# Changing a minibinder against the nucleoid-associated protein JW886_01500

The target is JW886_01500, a nucleoid-associated protein from Lactobacillales.

Target sequence: MMNMQSMMKQAQKLQKQMQASQEEIANTTFVGKSAQDLVTAEFTGERKLTSLTIKSDIIDPEDPDTLQDLVADAVNDALTQIEKITEQKMGKFSKGLPF

The site is mostly helical and rich in methionine and glutamine. It combines an N-terminal stretch, including Met4, Met7, Met8, Ala11 and Met18, with a C-terminal one running from around Thr86 to Phe99, plus Arg47 in a loop. The binder is a 94-residue helical miniprotein that meets it mainly through helices 1 and 3.

Starting binder: SEEDEELRRLLRELLRAVRAFYEAQAAGRDERGARRDIRRALRALAEHVADHSDPEDAEKFFDDLMPFLPDELFGPEVRRLMRRVLRRLRRRRR

Folding the sequences together gives this model.
Amino acid sequence: MMNMQSMMKQAQKLQKQMQASQEEIANTTFVGKSAQDLVTAEFTGERKLTSLTIKSDIIDPEDPDTLQDLVADAVNDALTQIEKITEQKMGKFSKGLPF
Amino acid sequence: SEEDEELRRLLRELLRAVRAFYEAQAAGRDERGARRDIRRALRALAEHVADHSDPEDAEKFFDDLMPFLPDELFGPEVRRLMRRVLRRLRRRRR
Repeated sequence: MMNMQSMMKQAQKLQKQMQASQEEIANTTFVGKSAQDLVTAEFTGERKLTSLTIKSDIIDPEDPDTLQDLVADAVNDALTQIEKITEQKMGKFSKGLPF
Repeated sequence: SEEDEELRRLLRELLRAVRAFYEAQAAGRDERGARRDIRRALRALAEHVADHSDPEDAEKFFDDLMPFLPDELFGPEVRRLMRRVLRRLRRRRR
């Protein structure tokens, strides 16, 4: 049976592993896309937009709503990817305590 | 023992709260709730150790713990809490 200090060291090790996984995610590029790749958004895992690409075919001053929807779709796709990978990586740590 | 099982439970609660903090960060959600849960779990852990260990062993445990509480995760209030616990333990040793 583990003593108190050994249990705490194992918990600290797991916390450091979670922190390292978060840093890995923060340094990853995530690419979100609208339908037909008309809009592409690139984010870091820190939720910073680093690139937004819009195909000229969808740029129409008479119809700004379509462009707005496609941009939102691409942005939200990238942000959802960040959230999902974080949940996946952090999920394995809930099983990581040896006690 | 019942004390060991409670220690395990408190450590699991702390790690669950830390996980929730990182998940809130990734979602762009407010982190204040997760920080509050971390502080509550760490306070409960600190009180359990202080109540169920010899004062010398408990003081050594907290002295070993203090350098590993990063402010970005735990906040400065956690360090103030730990200092209060250490002062209480040192008074009991006298």

All structures and changes in binding here come from computation, not measurement. Each trial alters the template, meaning the best design up to that point, and is compared with it.

## Trial 1: Y22H and E72N

Following Y22H and E72N, predicted binding is greatly reduced. The binder's Tyr22, on helix 1, lies against the target's Met18, Gln19, Gln22 and Met90, while Glu72, in a binder loop, makes no lasting contact. The variant cannot be placed reliably on the target. Swapping a broad ring for the smaller, more polar histidine is the likelier cause, though the two changes are not separated.

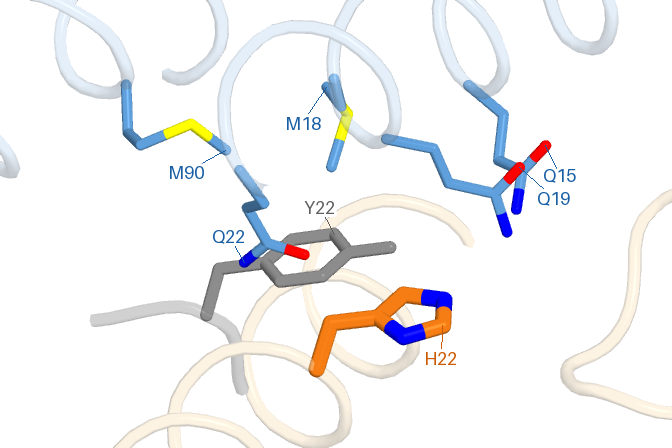
Y22H beside the target's Met18, Gln19, Gln22 and Met90, with the old side chain gray, the new one orange and target residues blue. The close-ups each come from a single predicted structure, whose polar contacts are dashed; a bond that most other predictions lack is treated as absent in the text.

## Trial 2: L15M

The L15M variant should bind about as well as the template. The binder's Leu15, midway along helix 1, touches the target's Ala11, Gln15, Met18 and Leu97. Methionine trades Met18 for Leu14 and keeps the rest. One hydrophobic side chain seems to stand in for another here, and the template stays.

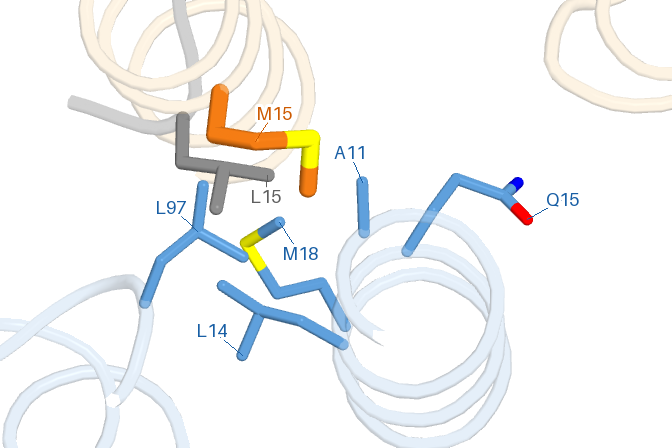
L15M among the target's Ala11, Leu14, Gln15, Met18 and Leu97.

## Trial 3: R12K and L15M

R12K with L15M has essentially no effect on predicted binding. The binder's Arg12, on helix 1, hydrogen-bonds to the backbone of the target's last residue, Phe99. Lysine, also long and positively charged, keeps that bond, and binder Met15 sits as in trial 2. Neither change is adopted.

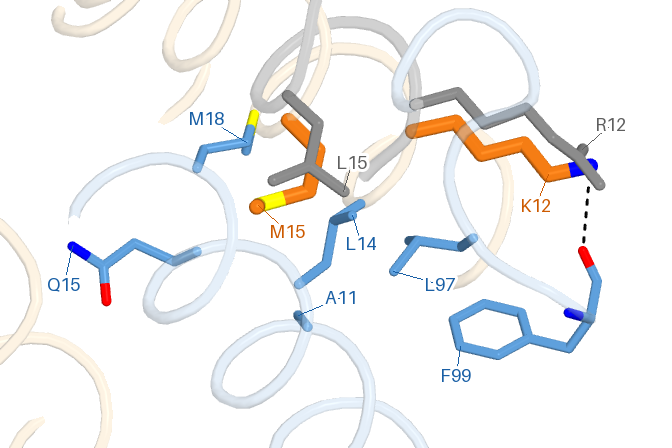
R12K and L15M with the target's Ala11, Leu14, Leu97 and Phe99.

## Trial 4: E23D and F68A

With E23D and F68A, modelled binding is reduced. The binder's Glu23, on helix 1, only grazes the target's Thr86, Glu87 and Met90, while Phe68, on helix 3, rests against target Gln12. No trustworthy complex emerges for the variant. Cutting a phenyl ring back to a methyl group probably removes useful packing, but this pair alone cannot assign blame.

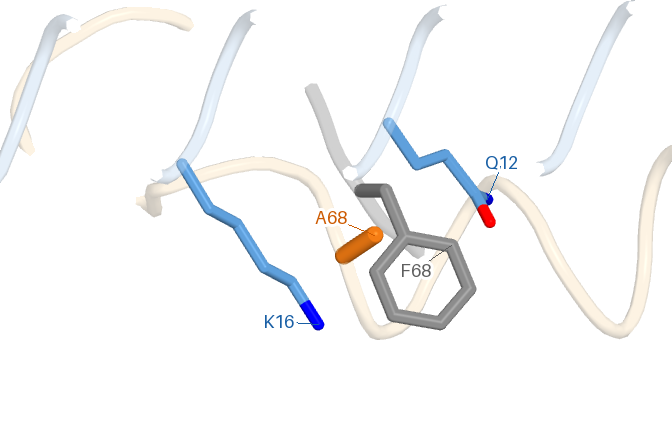
F68A near the target's Gln12 and Lys16.

## Trial 5: A27M

The A27M variant is expected to bind much like the template. The binder's Ala27, at the end of helix 1, touches the target's Glu83 and hydrogen-bonds through its backbone to target Arg47. Methionine keeps that bond and leans on target Thr86 instead. There seems to be room for a longer side chain, but hydrophobic bulk earns nothing, and the change is dropped.

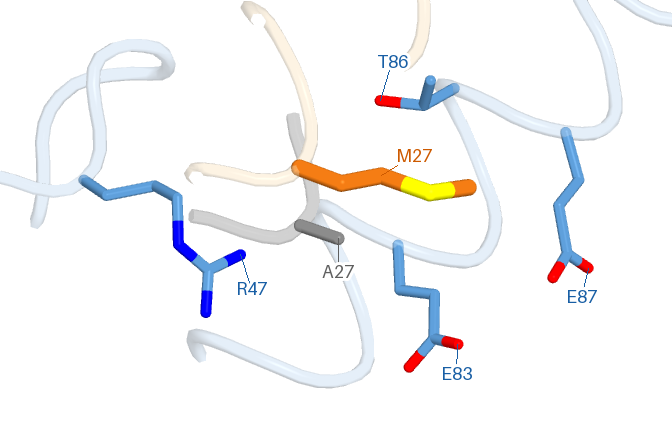
A27M with the target's Arg47, Glu83, Thr86 and Glu87.

## Trial 6: A27R and M82F

A27R with M82F improves predicted binding, and both enter the template. The binder's Arg27 gives up alanine's contacts with target Arg47 and Glu83, but lies along Thr86 and forms a salt bridge with Glu87. Binder position 82, on helix 4, has no persistent target contact as either residue. Charge pairing is an attractive explanation, though an indirect effect of Phe82 cannot be excluded.

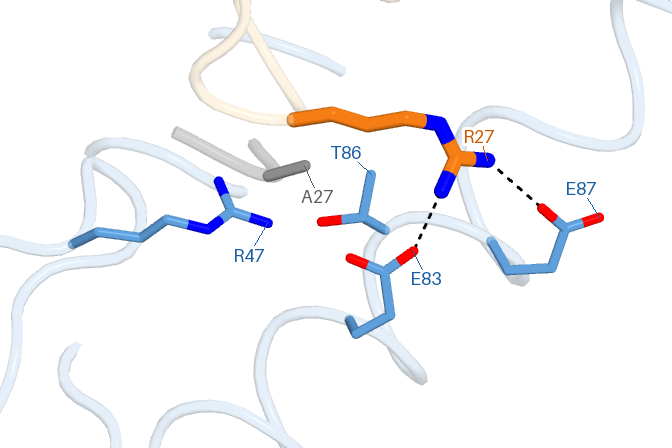
A27R with the target's Arg47, Glu83, Thr86 and Glu87.

## Trial 7: L11F and V18P

After L11F and V18P, both on helix 1, computed binding is reduced. The binder's Leu11 touches the target's Met7 and Phe99, and phenylalanine adds Met8 and Ala11. Binder Val18 sits against target Gln15 and Met18, whereas proline merely brushes Met18. Proline lacks the amide hydrogen needed for helical hydrogen bonding, so it may distort this helix and mask any benefit from the larger ring.

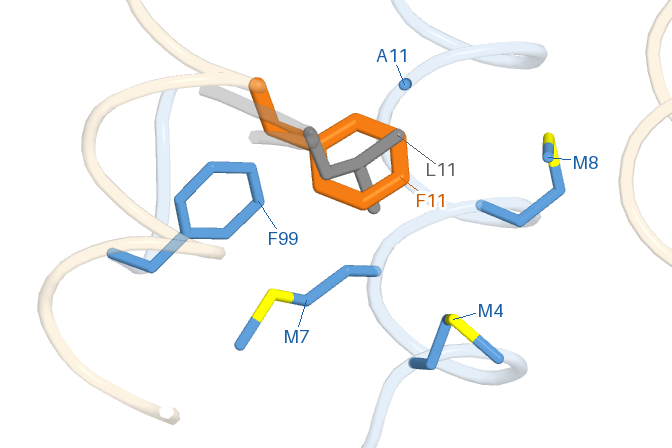
L11F among the target's Met4, Met7, Met8, Ala11 and Phe99.

## Trial 8: Y22F and D57T

The Y22F and D57T variant should bind less tightly than the template. In this template, the binder's Tyr22 hydrogen-bonds to the target's Gln15. Phenylalanine still lies against target Met18 and Gln19 but has no hydroxyl, and the bond disappears. On helix 3, binder Asp57 has no regular partner, and threonine just skims target Met4. The missing hydroxyl is a plausible cause, although D57T could contribute.

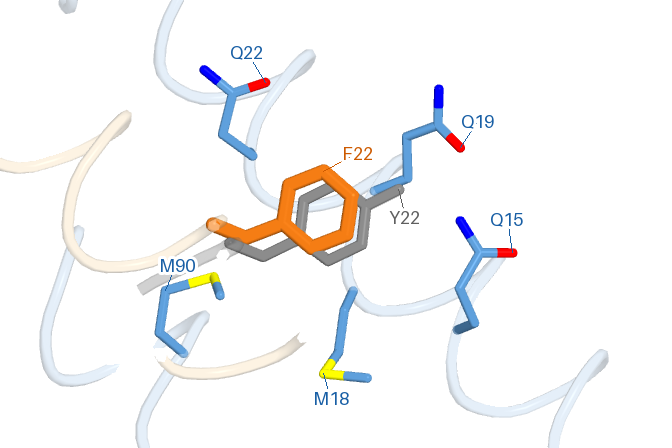
Y22F beside the target's Gln15, Met18, Gln19 and Gln22.

## Trial 9: K60T

K60T has little or no effect on predicted binding. The binder's Lys60, on helix 3, makes only glancing contact with the target's Gln5, and the shorter threonine loses it. This peripheral contact appears dispensable, and the template is unchanged.

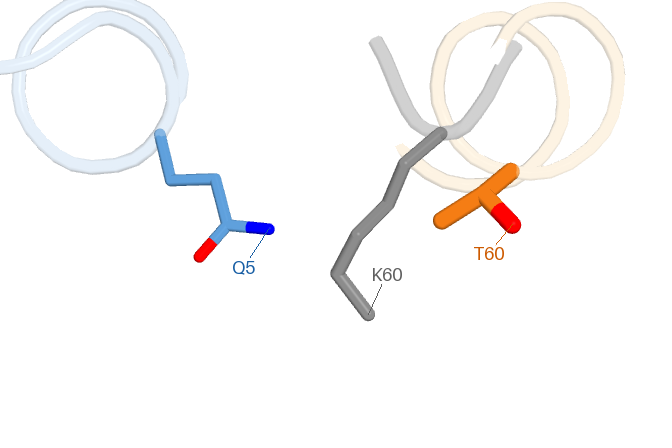
K60T near the target's Gln5.

## Trial 10: R19Q and R27Q

Following R19Q and R27Q, expected binding is reduced. The binder's Arg19, on helix 1, lies against the target's Met18 and Phe93 and hydrogen-bonds to the Phe93 backbone. Glutamine keeps Met18 but loses Phe93, bonding to the backbone of target Met90 instead. Binder Gln27 loses Thr86 and the Glu87 salt bridge, and only grazes target Arg47 and Glu83. Both changes sacrifice reach and positive charge, so either could be responsible.

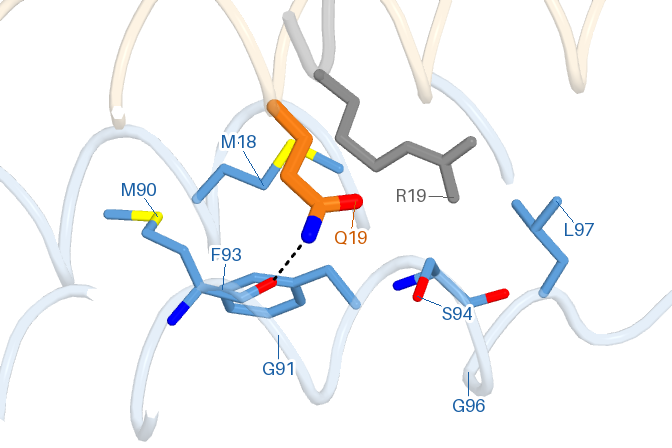
R19Q with the target's Met18, Met90 and Phe93.

## Trial 11: L15I and V49N

The L15I and V49N variant should bind far less tightly than the template. The binder's Leu15 now nestles among the target's Ala11, Leu14, Leu97 and Phe99, while binder Val49, on helix 2, makes no consistent target contact. The variant's position on the target is too uncertain to read. Isoleucine branches close to the backbone and may fit this pocket poorly, or asparagine, polar and a poor helix former, may unsettle the binder's fold.

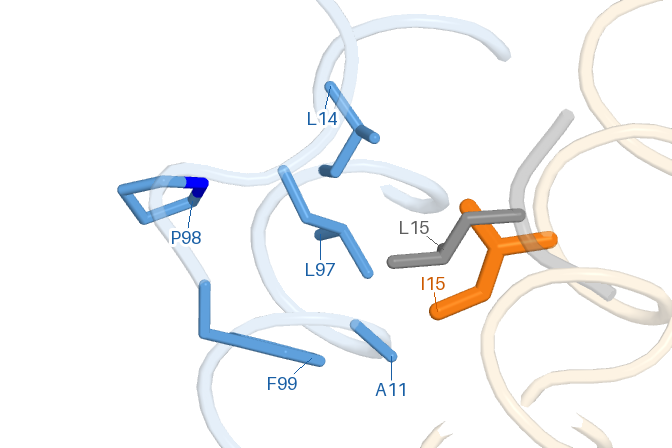
L15I among the target's Ala11, Leu14, Leu97 and Phe99.

## Trial 12: L15M and F68M

L15M with F68M improves modelled binding, and both are carried forward. The binder's Met15 keeps the same target partners as leucine. Binder Met68 retains phenylalanine's contact with target Gln12 and also reaches Ala11. Nearby, binder Asp64 and Pro67 pick up target Met8 and Gln12, respectively.

A flexible methionine may let helix 3 settle more closely than a rigid ring does. L15M alone is neutral in trial 2, which points toward F68M, but that is on an earlier template and the two could cooperate.

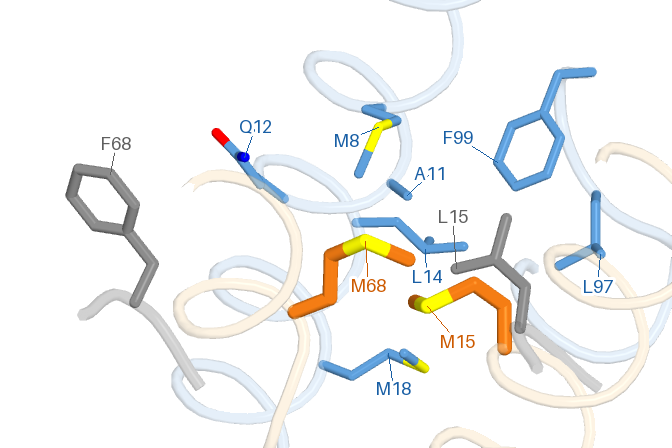
L15M and F68M with the target's Ala11, Gln12, Leu14, Leu97 and Phe99.

## Trial 13: M15R and M68E

With M15R and M68E, predicted binding is sharply reduced. The binder's Met15 occupies the pocket lined by target Ala11, Leu14, Leu97 and Phe99, and binder Met68 covers target Ala11 and Gln12. The variant yields no dependable binding arrangement. Burying charges against uncharged surfaces is costly, which probably explains the loss, though each change's share is unknown.

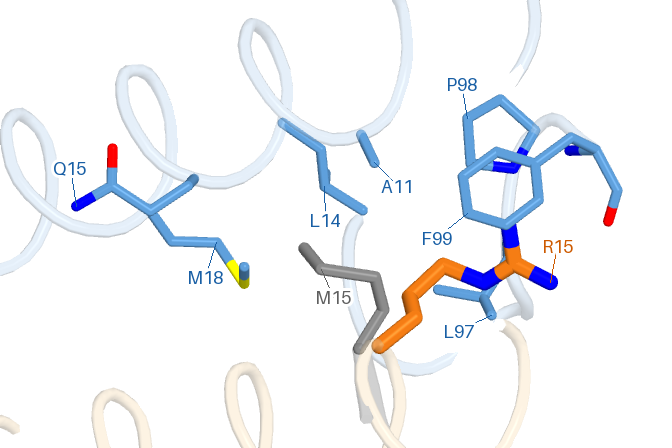
M15R, laid onto the earlier design's pose, among the target's Ala11, Leu14, Leu97 and Phe99.

## Trial 14: R27T

The R27T variant should bind less tightly than the template. Threonine at binder position 27 still touches the target's Thr86 but cannot form the salt bridge with Glu87. This single change isolates the value of arginine. Since methionine also reaches Thr86 without benefit in trial 5, the charge pair is probably what matters.

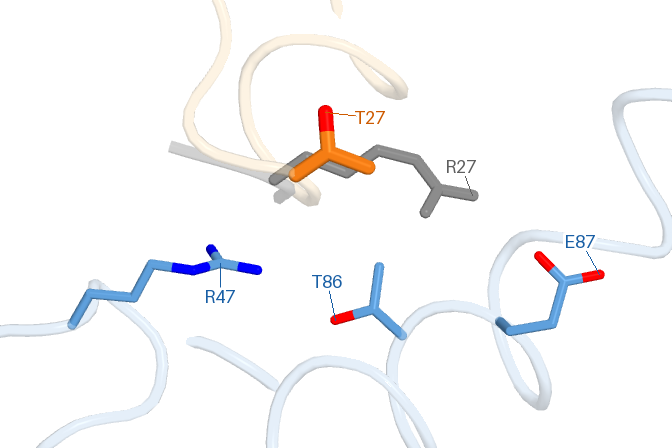
R27T with the target's Arg47, Thr86 and Glu87.

## Trial 15: E23D

E23D improves predicted binding and joins the template. The binder's Glu23 hydrogen-bonds to the target's Ser94 at this stage, while the shorter aspartate loses that bond and only brushes target Met90. These contacts do not explain the gain. The result does make F68A the stronger suspect in trial 4, although the template differs.

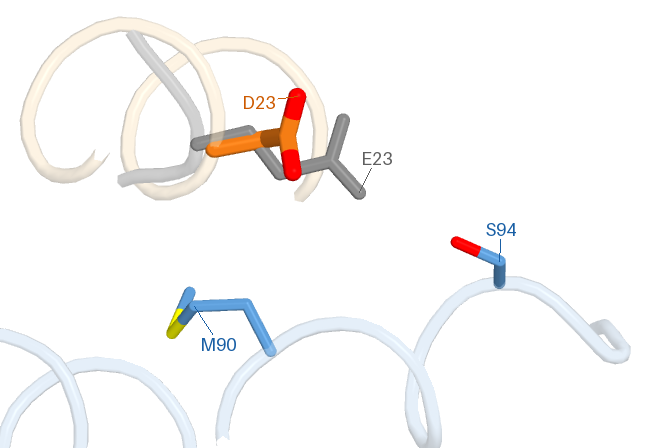
E23D near the target's Met90 and Ser94.

## Trial 16: R12Y and D71A

Following R12Y and D71A, computed binding is greatly reduced. The binder's Arg12 stretches across the target's Met7, Leu97 and Phe99 and hydrogen-bonds to the Phe99 backbone. Tyrosine keeps only Leu97. Asp71, in a binder loop, loses a faint contact with target Gln19 on becoming alanine. Given lysine's showing in trial 3, the target's tail seems to prefer a long, positively charged donor, though D71A may add to the loss.

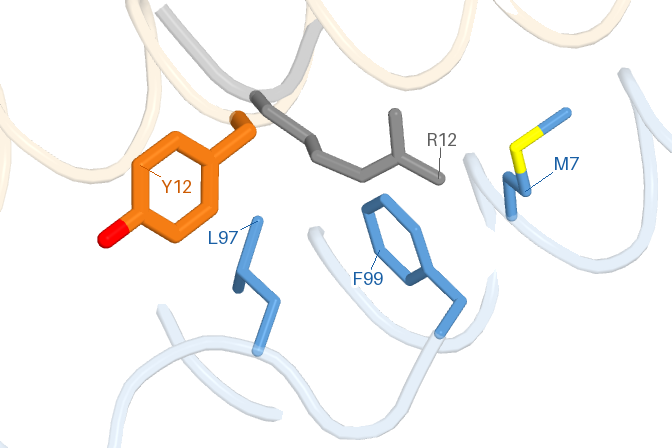
R12Y with the target's Met7, Leu97 and Phe99.

## Trial 17: Q25Y and L65F

The Q25Y and L65F variant is expected to bind less tightly than the template. Tyrosine at binder position 25, on helix 1, keeps glutamine's contact with the target's Gln22 and adds a hydrogen bond to Glu46. On helix 3, binder Phe65 touches target Met8 just as leucine does.

Elsewhere, binder Arg8 loses target Met4 and its bond to the Met2 backbone, while gaining Phe99. The larger rings may shift how the binder sits, but the contacts offer no clear explanation, and neither change is kept.

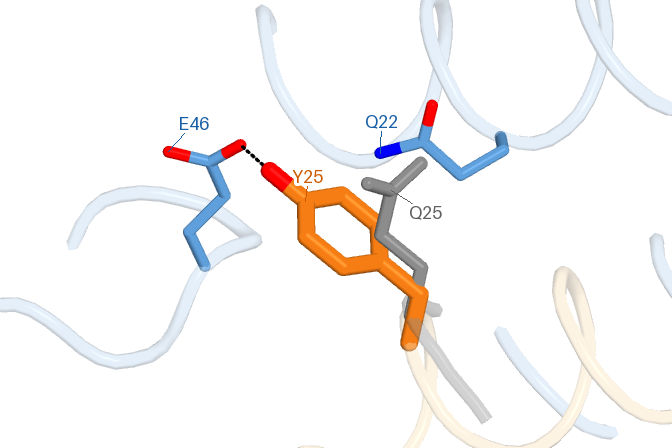
Q25Y with the target's Gln22 and Glu46.

## The resulting design

The best design overall comes from trial 15 and carries L15M, E23D, A27R, F68M and M82F. It is predicted to bind far better than the starting binder, with a confidently modelled interface.

Final binder: SEEDEELRRLLRELMRAVRAFYDAQARGRDERGARRDIRRALRALAEHVADHSDPEDAEKFFDDLMPMLPDELFGPEVRRLFRRVLRRLRRRRR

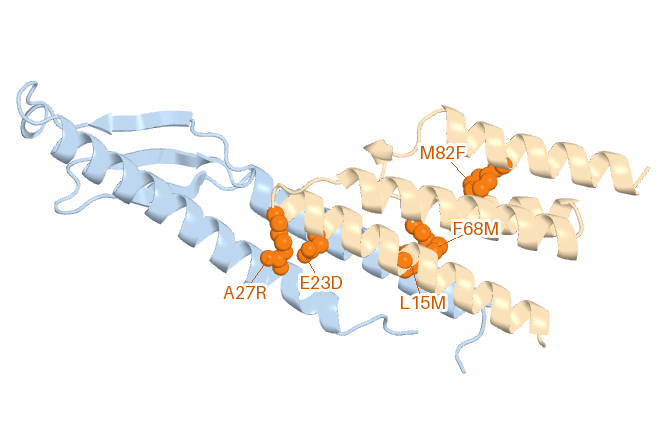
The final complex, with the target pale blue, the binder pale orange and side chains that differ from the start as orange spheres.

## What this target wants from a binder

The predictions favor a hydrophobic center with long, positively charged side chains around it. On binder helix 1, Leu7 and Leu11 cover the target's N-terminal methionines, and position 15 takes leucine or methionine against target Ala11, Leu14, Leu97 and Phe99. On helix 3, binder Phe61 and Leu65 meet target Met8, and the favored design has methionine at 68 against target Ala11 and Gln12.

Around that center, the models prefer arginine at binder position 27 for target Glu87, and aspartate over glutamate at 23, for reasons that remain unclear. Evidence from paired changes also supports arginine or lysine at 12 for the target's Phe99 backbone, arginine at 19 for Phe93, and tyrosine at 22 for Gln15 and Met18.

The predictions argue against charges at binder positions 15 and 68, alanine at 68, proline within helix 1, and isoleucine at 15 combined with asparagine at 49. All of these warnings come from double changes, so treat each as provisional. An extra contact or hydrogen bond does not by itself mean better predicted binding.